Client: The target is an HPt domain-containing protein from Micrococcaceae: MVRMSACLPVLDPACLRELGEELGDPAGAAAFLDGYRELLPVRMDSISCAVAAQDFEAAMDRVLSLKVTSTMVGARQLAGLSTELEHLVRAESWAAAGAAMHGLARAVAALTPVLT

The starting nanobody is: QVQLVESGGGMVQPGGSLRLSCAASGFTSDILPMSWVRRAPGKGPEWVSTILLLNGRANYADSVKGRFTISRDNAKNTLYLQMNSLKPEDTALYYCAAFLISDQDFHWGQGTQVTVSS

In silico complex, binder last:
């Protein structure tokens, strides 16, 4: 699972099209994507703080939020890395979770220009 | 105000079945994916399944795939989870979660307890 996340596309445009169909409006999907982009730094900071504090409940909650929203917009690489982080937090493998944050940060950096 | 009320939990033997319901009200928008999330004793939240509003596409965690079925009645704003072939590992508090587009975050119900034991 870990190395397979790095093989996933940074963004899968089919997912955004499907979200537009779910919303009944492509403009609604675009607005969701804009909000996702704006919230992404806040989400990353929240996860980083929760992992650093070894706050199990906060880390699980914030990682799940990132995983689901990334899945919705089609950020497949980030969604996969979020799943890997979820497993590490569930196992309370805090050192590994902290190390995994570097991979998440790189994936966010790769994703951000594609979202604009 | 979004309100989510789960029901249908209970005690069941391994191999048994349960059907959970989640009544949703107070949405300012009907355009939401909805999810089931569970919390086992001593563990944080674990995503179980998500269903999209319009096309009904469903996704499942590997641990429940083939045993659980998520569905939604859009007319009643009600989410369901049919759980078959239940295992002791499925014991958890099951939450209904709705993702609001405007907030871009989850709103949670209080949960319904599922206990699978002999």
């Amino acid at each position: 699972m870990v190395r397979m996340s790095a093989c996933l596309p940074v963004l899968d445009p089919a997912c955004l099209r499907e979200l537009g169909e779910e919303l009944g409006d492509p403009a609604g999907a675009a607005a969701f994507l804009d909000g996702y982009r704006e919230l992404l730094p806040v989400r990353m900071d929240s996860i980083s703080c929760a992992v650093a504090a070894q706050d199990f409940e906060a880390a699980m909650d914030r990682v799940l939020s990132l995983k689901v929203t990334s899945t919705m917009v089609g950020a497949r690489q980030l969604a996969g890395l979020s799943t890997e982080l979820e497993h590490l937090v569930r196992a309370e493998s805090w050192a590994a979770a902290g190390a995994a944050m570097h991979g998440l940060a790189r994936a966010v950096a790769a994703l951000t220009p594609v979202l604009t | 105000q979004v309100q989510l009320v789960e029901s249908g939990g209970g005690m069941v033997q391994p191999g048994g079945s349960l059907r959970l319901s989640c009544a949703a009200s107070g949405f300012t928008s009907d355009i939401l994916p909805m999810s089931w999330v569970r919390r086992a004793p001593g563990k944080g939240p674990e995503w179980v399944s998500t269903i999209l509003l319009l096309n009904g596409r469903a996704n499942y965690a590997d641990s429940v795939k083939g045993r659980f079925t998520i569905s939604r009645d859009n007319a009643k704003n009600t989410l369901y989870l049919q759980m078959n072939s239940l295992k002791p590992e499925d014991t958890a508090l099951y939450y209904c979660a709705a993702f609001l587009i405007s907030d871009q975050d989850f709103h949670w119900g209080q949960g319904t307890q599922v206990t699978v034991s002999s």

Consultant: All structures and outcomes here are computed predictions, not laboratory measurements.

Client: Numbering sequentially along each chain, what does R57K do in the binder's CDR2?

Consultant: It makes no appreciable difference in the prediction. R57 forms a salt bridge with target E18, while lysine keeps the charge but only grazes that residue. The bridge seems to contribute little, and the starting design remains the parent.

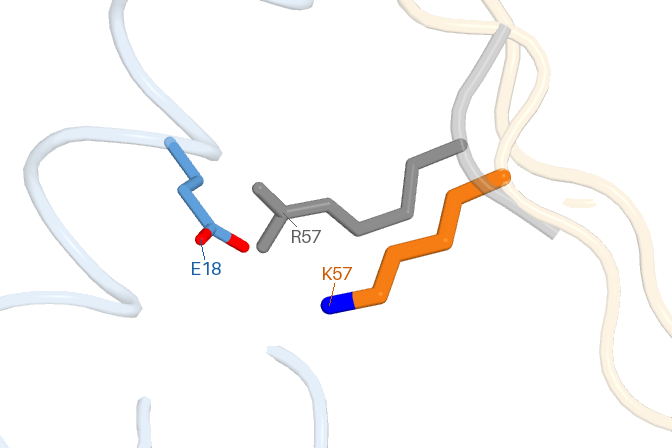
R57K beside target E18, with the old side chain in gray, the new one in orange and the target in blue. In every panel, a dashed line is a polar contact in that particular model; the text follows the consensus of the predictions, so the two can differ.

Client: And R57N, at the same position?

Consultant: That also ties in silico. Asparagine replaces the salt bridge to target E18 with a hydrogen bond, so a positive charge appears optional here. R57 stays.

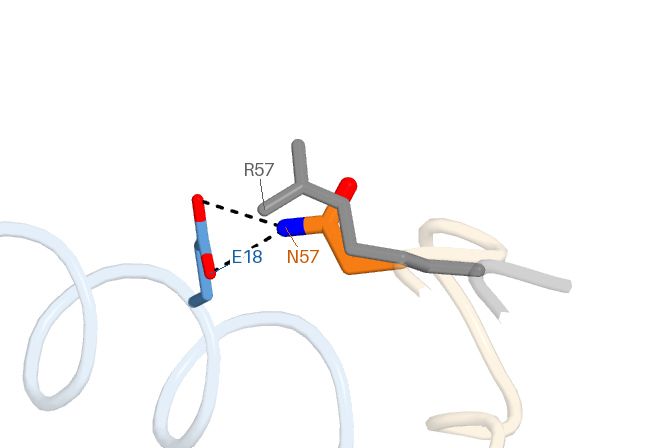
R57N with target E18.

Client: What about I31F+L52W, in CDR1 and CDR2?

Consultant: The variant comes out level with the parent in the prediction. Binder I31 rests against target L23, and phenylalanine extends that contact to E22. Binder L52 lies against target E22, whereas tryptophan meets T71 and M72. Framework E46 also gains a salt bridge with target R90. There seems to be room for both rings but no net benefit, and neither is kept.

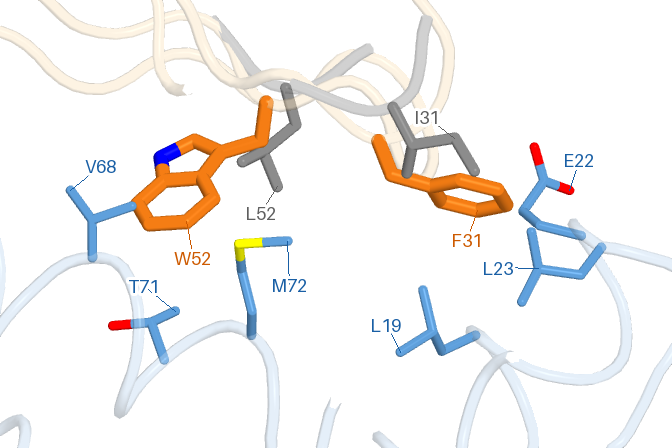
I31F+L52W near target E22, L23, T71 and M72, with the old binder laid onto the new pose.

Client: How does N55Y fare?

Consultant: Predicted affinity is essentially unchanged. Binder N55 only brushes target E22, and tyrosine does little more against E21 and E22. The ring apparently finds no surface to settle on, so the parent stands.

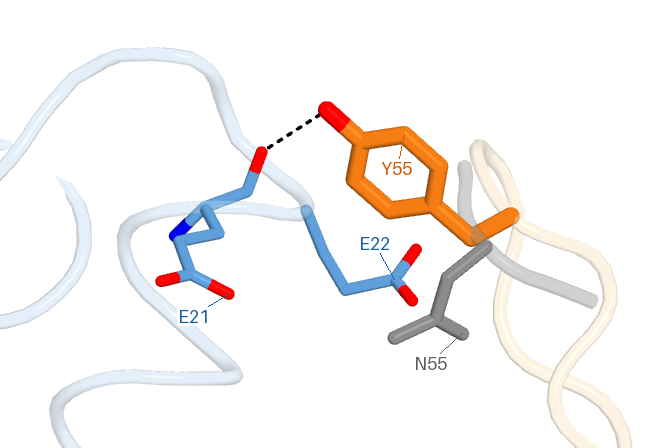
N55Y beside target E21 and E22.

Client: And its neighbor, L54F?

Consultant: It neither gains nor loses ground in silico, and is not kept. Phenylalanine stays against target E22 but lacks the backbone hydrogen bond that L54 makes there. Binder L52 loses its contact with E22 and R57 its bridge to target E18, while binder F99 gains contact with target V68. These shifts may be minor, or may cancel.

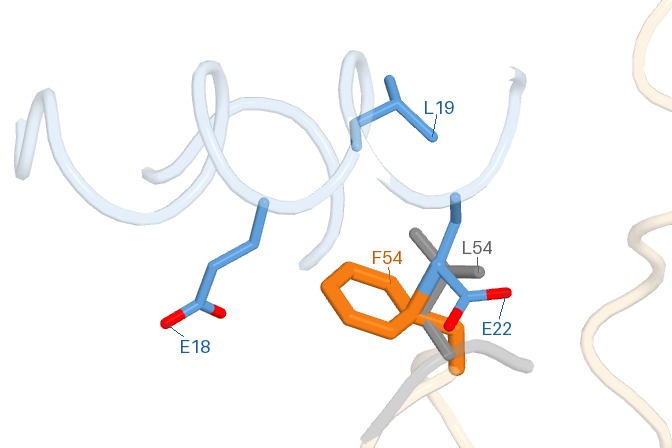
L54F with target E18, L19 and E22, the old binder superposed on the new pose.

Client: In CDR3, what does I101M do?

Consultant: No real change in affinity is expected. Methionine covers target L23 and F32 as isoleucine does, plausibly because both are nonpolar and of similar size. The binder's L52 contact with target E22 and its R57 bridge to E18 disappear again, at no evident cost. I101 stays.

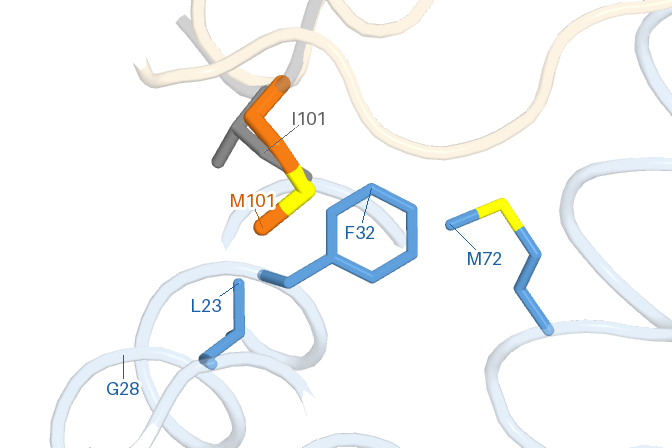
I101M among target L23, G28, F32 and M72.

Client: What happens with D103Y?

Consultant: The prediction is a draw. Binder D103 skims target L39, and tyrosine makes no consistent contact with the target. The position probably lies too far out to matter much, and the parent is unchanged.

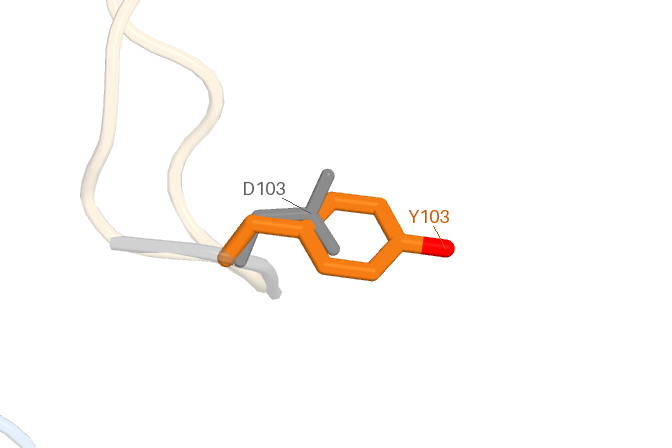
A close-up of D103Y on the binder.

Client: What about N55S+F99L?

Consultant: This variant outperforms the parent in silico and takes its place. Where binder N55 hardly reaches target E22, serine hydrogen-bonds to it through both backbone and side chain. In CDR3, F99 lies against target F32, T69 and M72, and the smaller leucine keeps only M72. Elsewhere, binder Q104 loses contact with target G35, and D105 comes close to the like-charged target D61. The new hydrogen bonds may help, or leucine may fit more easily, but the two changes cannot be separated.

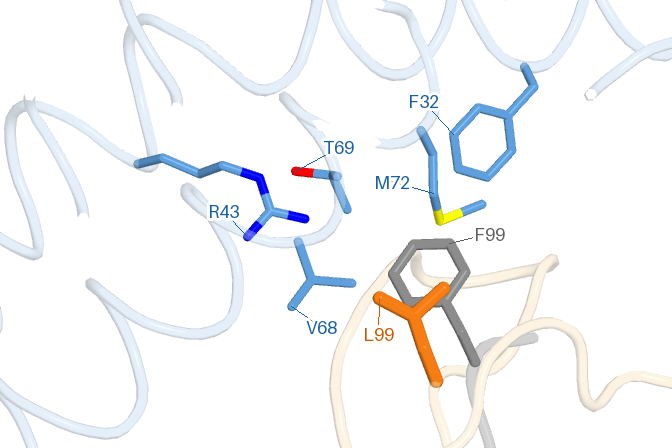
F99L with target F32, R43, V68, T69 and M72.

Client: From that parent, how does L32R do?

Consultant: It is predicted to destabilize the complex severely, and is dropped. Binder L32 sits against target L23 and M72, both nonpolar. With arginine the binder cannot be placed reliably, so there are no new contacts to read. A long, charged side chain is probably costly to bury on that patch.

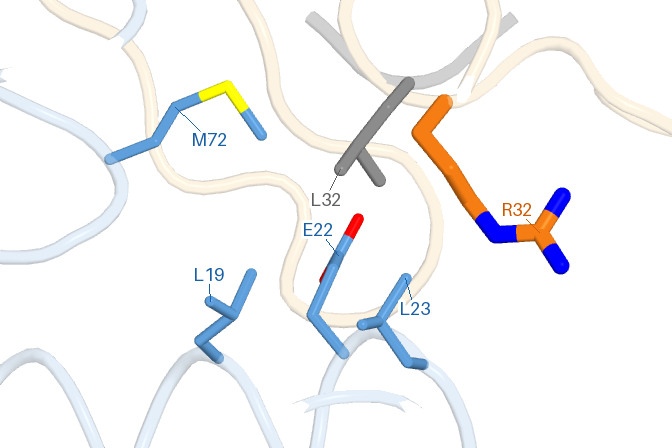
L32R near target L19, E22, L23 and M72.

Client: And F106I?

Consultant: It comes out far behind in the prediction. Binder F106 lies on a target helix at S65 and V68, and the isoleucine variant has no dependable binding arrangement. Since both residues are hydrophobic, the ring's reach and flat face are likely what count. F106 stays.

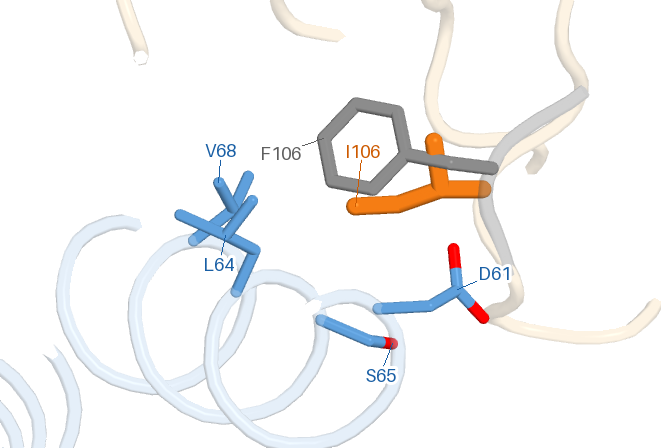
F106I with target D61, L64, S65 and V68.

Client: What does L52Y+L53F+I101N give?

Consultant: A large reduction in affinity is expected, so none of these is carried forward. In the parent, binder L52 lightly touches target E22 and M72, L53 makes a backbone hydrogen bond to E22, and I101 leans on target L23. The variant's placement is too uncertain to describe. Putting polar asparagine at a nonpolar contact is one possible cause, and crowding CDR2 with two rings is another.

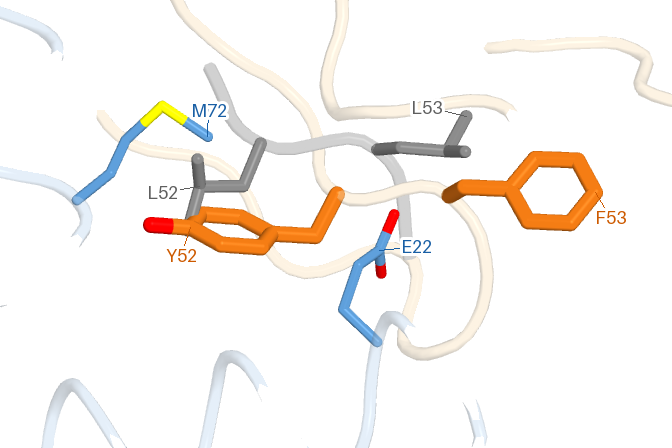
L52Y+L53F beside target E22 and M72.

Client: How about L32H+L54R+S55N?

Consultant: It comes out ahead in the prediction and becomes the parent. Histidine gives up the contacts of binder L32 with target L23 and M72 and makes no steady ones of its own. Arginine at 54 keeps the backbone hydrogen bond to target E22 and trades leucine's packing for a hydrogen bond to that residue's backbone. Position 55 returns to asparagine, bonding to target E18 instead of E22. Binder I31, W47 and W108 also gain contacts with target L23, E86 and D61, respectively.

Arginine may suit this acidic stretch, though no single change can take the credit. Leucine is evidently dispensable at binder position 32 in this combination, which suggests that the trouble with L32R is the arginine itself.

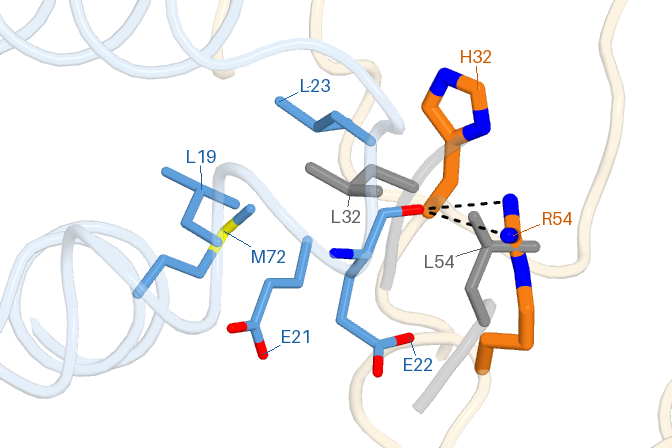
L32H+L54R with target L19, E21, E22, L23 and M72.

Client: And S35W+R54Y+D105I?

Consultant: That underperforms badly in silico, and the parent stands. Binder S35 just reaches target L64, R54 hydrogen-bonds to target E22, and D105 has a salt bridge to target R62 and a hydrogen bond to S65, though it lies near D61. No trustworthy complex emerges for the variant. Tryptophan may be too bulky for a site that holds serine, but either of the other changes could contribute.

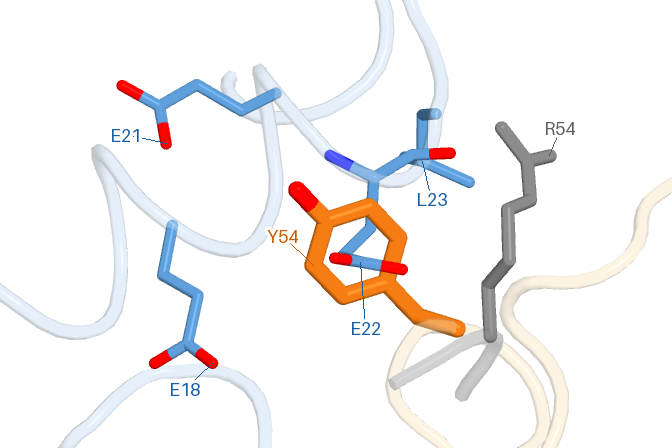
R54Y near target E18, E21, E22 and L23, with the variant laid onto the parent's pose.

Client: What does D105Y do alone?

Consultant: It is predicted to stabilize the complex, and is carried forward. Tyrosine gives up the aspartate's links to target R62 and S65 and rests against target L39. It also removes a negative charge from beside target D61. Relief of that repulsion, together with the nonpolar contact, probably outweighs the lost salt bridge. A charge pair has to be judged along with its neighbors.

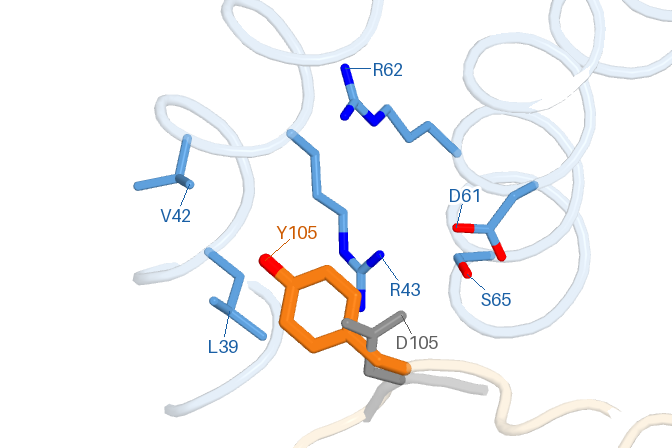
D105Y among target L39, V42, R43, D61, R62 and S65.

Client: With Y105 in place, what about D103L?

Consultant: The variant matches the parent in silico and is not kept. Aspartate is only at the fringe of target L39 and R43, and leucine likewise only grazes L39. Binder I31 picks up a contact with target E22, to no clear effect. As with D103Y, a more hydrophobic side chain seems to gain nothing so far from the target.

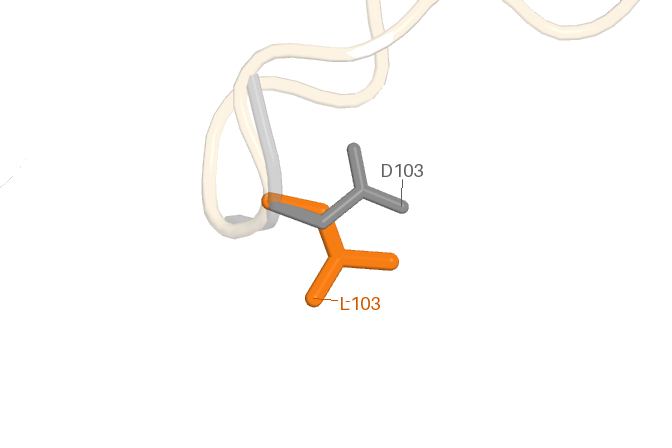
A close-up of D103L on the binder.

Client: How does N55R+Q104L compare?

Consultant: It is expected to reduce affinity, so both changes are dropped. In this parent, binder N55 hydrogen-bonds to target E22, while arginine merely lies against it. Binder Q104 nestles against target F32, Y36 and L39 and hydrogen-bonds to the F32 backbone. Leucine, whose side chain cannot make that bond, moves to target V42 and R43, keeping a backbone hydrogen bond to R43 and adding one to S65.

Binder Y105 loses target L39, and L99 shifts from target T69 to S65. New contacts from binder P45 to target R90 and from T50 to target V68 apparently fail to compensate. Lost hydrogen bonds at either changed position could explain the result.

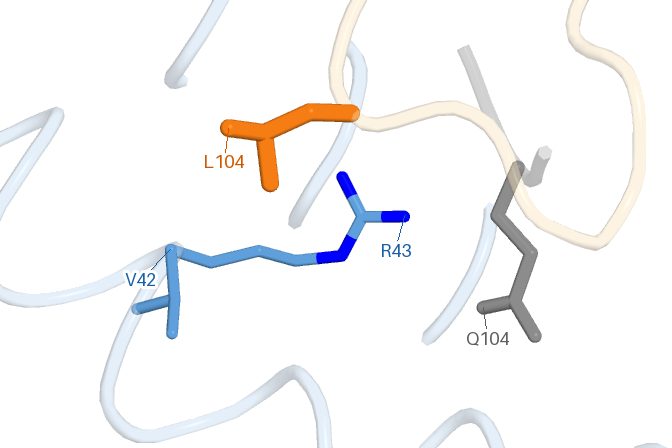
Q104L with target V42 and R43, the old binder overlaid on the new pose.

Client: What about L53Y?

Consultant: This change is expected to enhance affinity, and the variant becomes the parent. Binder L53 contacts only target E22, whereas tyrosine spreads across E18, L19, E22 and M72. Its broad ring probably covers nonpolar surface that leucine misses. A ring is therefore acceptable here, which cautions against blaming L53F alone for its earlier combination.

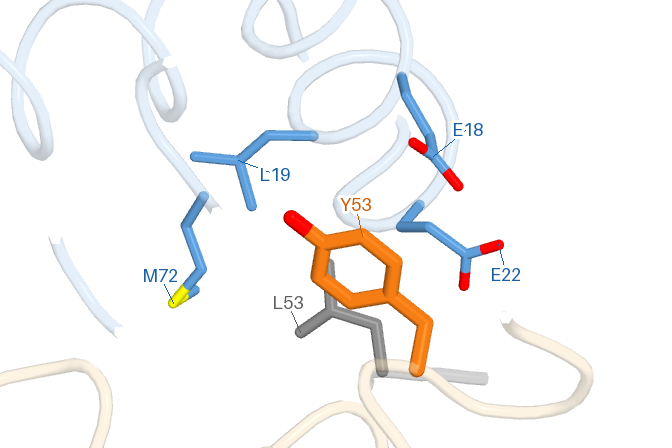
L53Y with target E18, L19, E22 and M72.

Client: And I101Y?

Consultant: It falls far behind in the prediction. Binder I101 sits against target F32. Tyrosine touches both A31 and F32 and hydrogen-bonds to their backbone, but the binder shifts on the target. Binder Q104 loses its bond to the F32 backbone, Y53 its contact with target E18, and R39 its packing against target E57. Binder W47, L52 and D103 gain contacts with target K67, M72 and R43, respectively. The larger residue seems to win local contacts at the expense of the overall fit, so I101 stays.

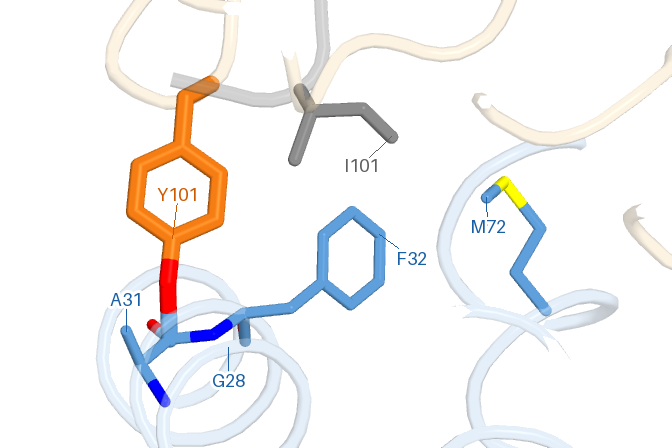
I101Y near target G28, A31, F32 and M72.

Client: What does P33M do in CDR1?

Consultant: It underperforms by a wide margin in silico and is not kept. Binder P33 fits against target V68 and M72, and with methionine the prediction settles on no credible placement. Proline's compact ring may both fit that surface and hold the loop in shape, which a long, flexible side chain would struggle to do.

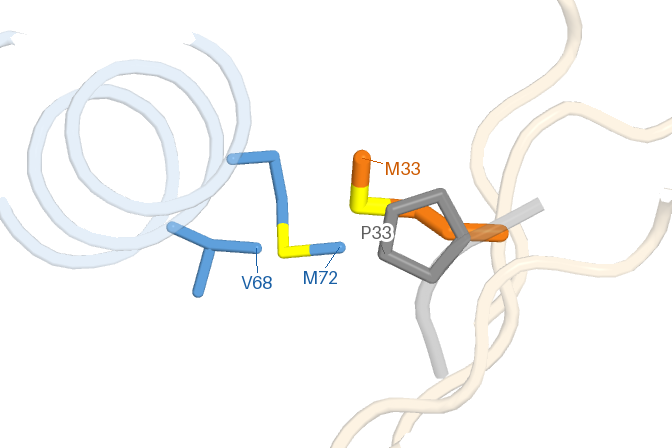
P33M beside target V68 and M72.

Client: Which design ranks best overall?

Consultant: The one carrying L32H+L53Y+L54R+F99L+D105Y, which comes out far ahead of the start in the prediction and has a confidently modelled interface. Its sequence is: QVQLVESGGGMVQPGGSLRLSCAASGFTSDIHPMSWVRRAPGKGPEWVSTILYRNGRANYADSVKGRFTISRDNAKNTLYLQMNSLKPEDTALYYCAALLISDQYFHWGQGTQVTVSS

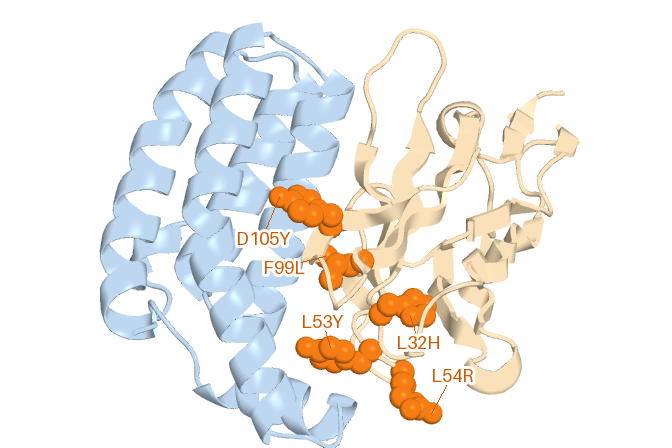
The whole final complex, with the target in pale blue, the binder in pale orange and the side chains that differ from the start as orange spheres.

Client: So what does this target want from a binder?

Consultant: The predictions favor nonpolar side chains of the right shape against its helices: binder P33 on target V68 and M72, F106 on L64, S65 and V68, and a medium-sized isoleucine or methionine at 101 on F32. They favor tyrosine at binder position 53, across target E18, L19, E22 and M72, and at 105, against target L39. Binder Q104 appears worth keeping for its packing and its hydrogen bond to the target F32 backbone, though the evidence comes from a paired change. Binder H32, R54 and L99 are likewise supported only in combination.

The framework also takes part in the modelled interface. Binder R39 and E46 form salt bridges with target E57 and R90, P45 lies on target F56, E57 and M60, and W47 and W108 meet target L64, although no variant tests these positions.

The predictions argue against arginine at binder position 32, methionine at 33, tyrosine at 101 and isoleucine at 106, and show little to gain from the changes tried at 57 and 103. They favor added bulk only where it finds target surface to cover without displacing the rest of the binder.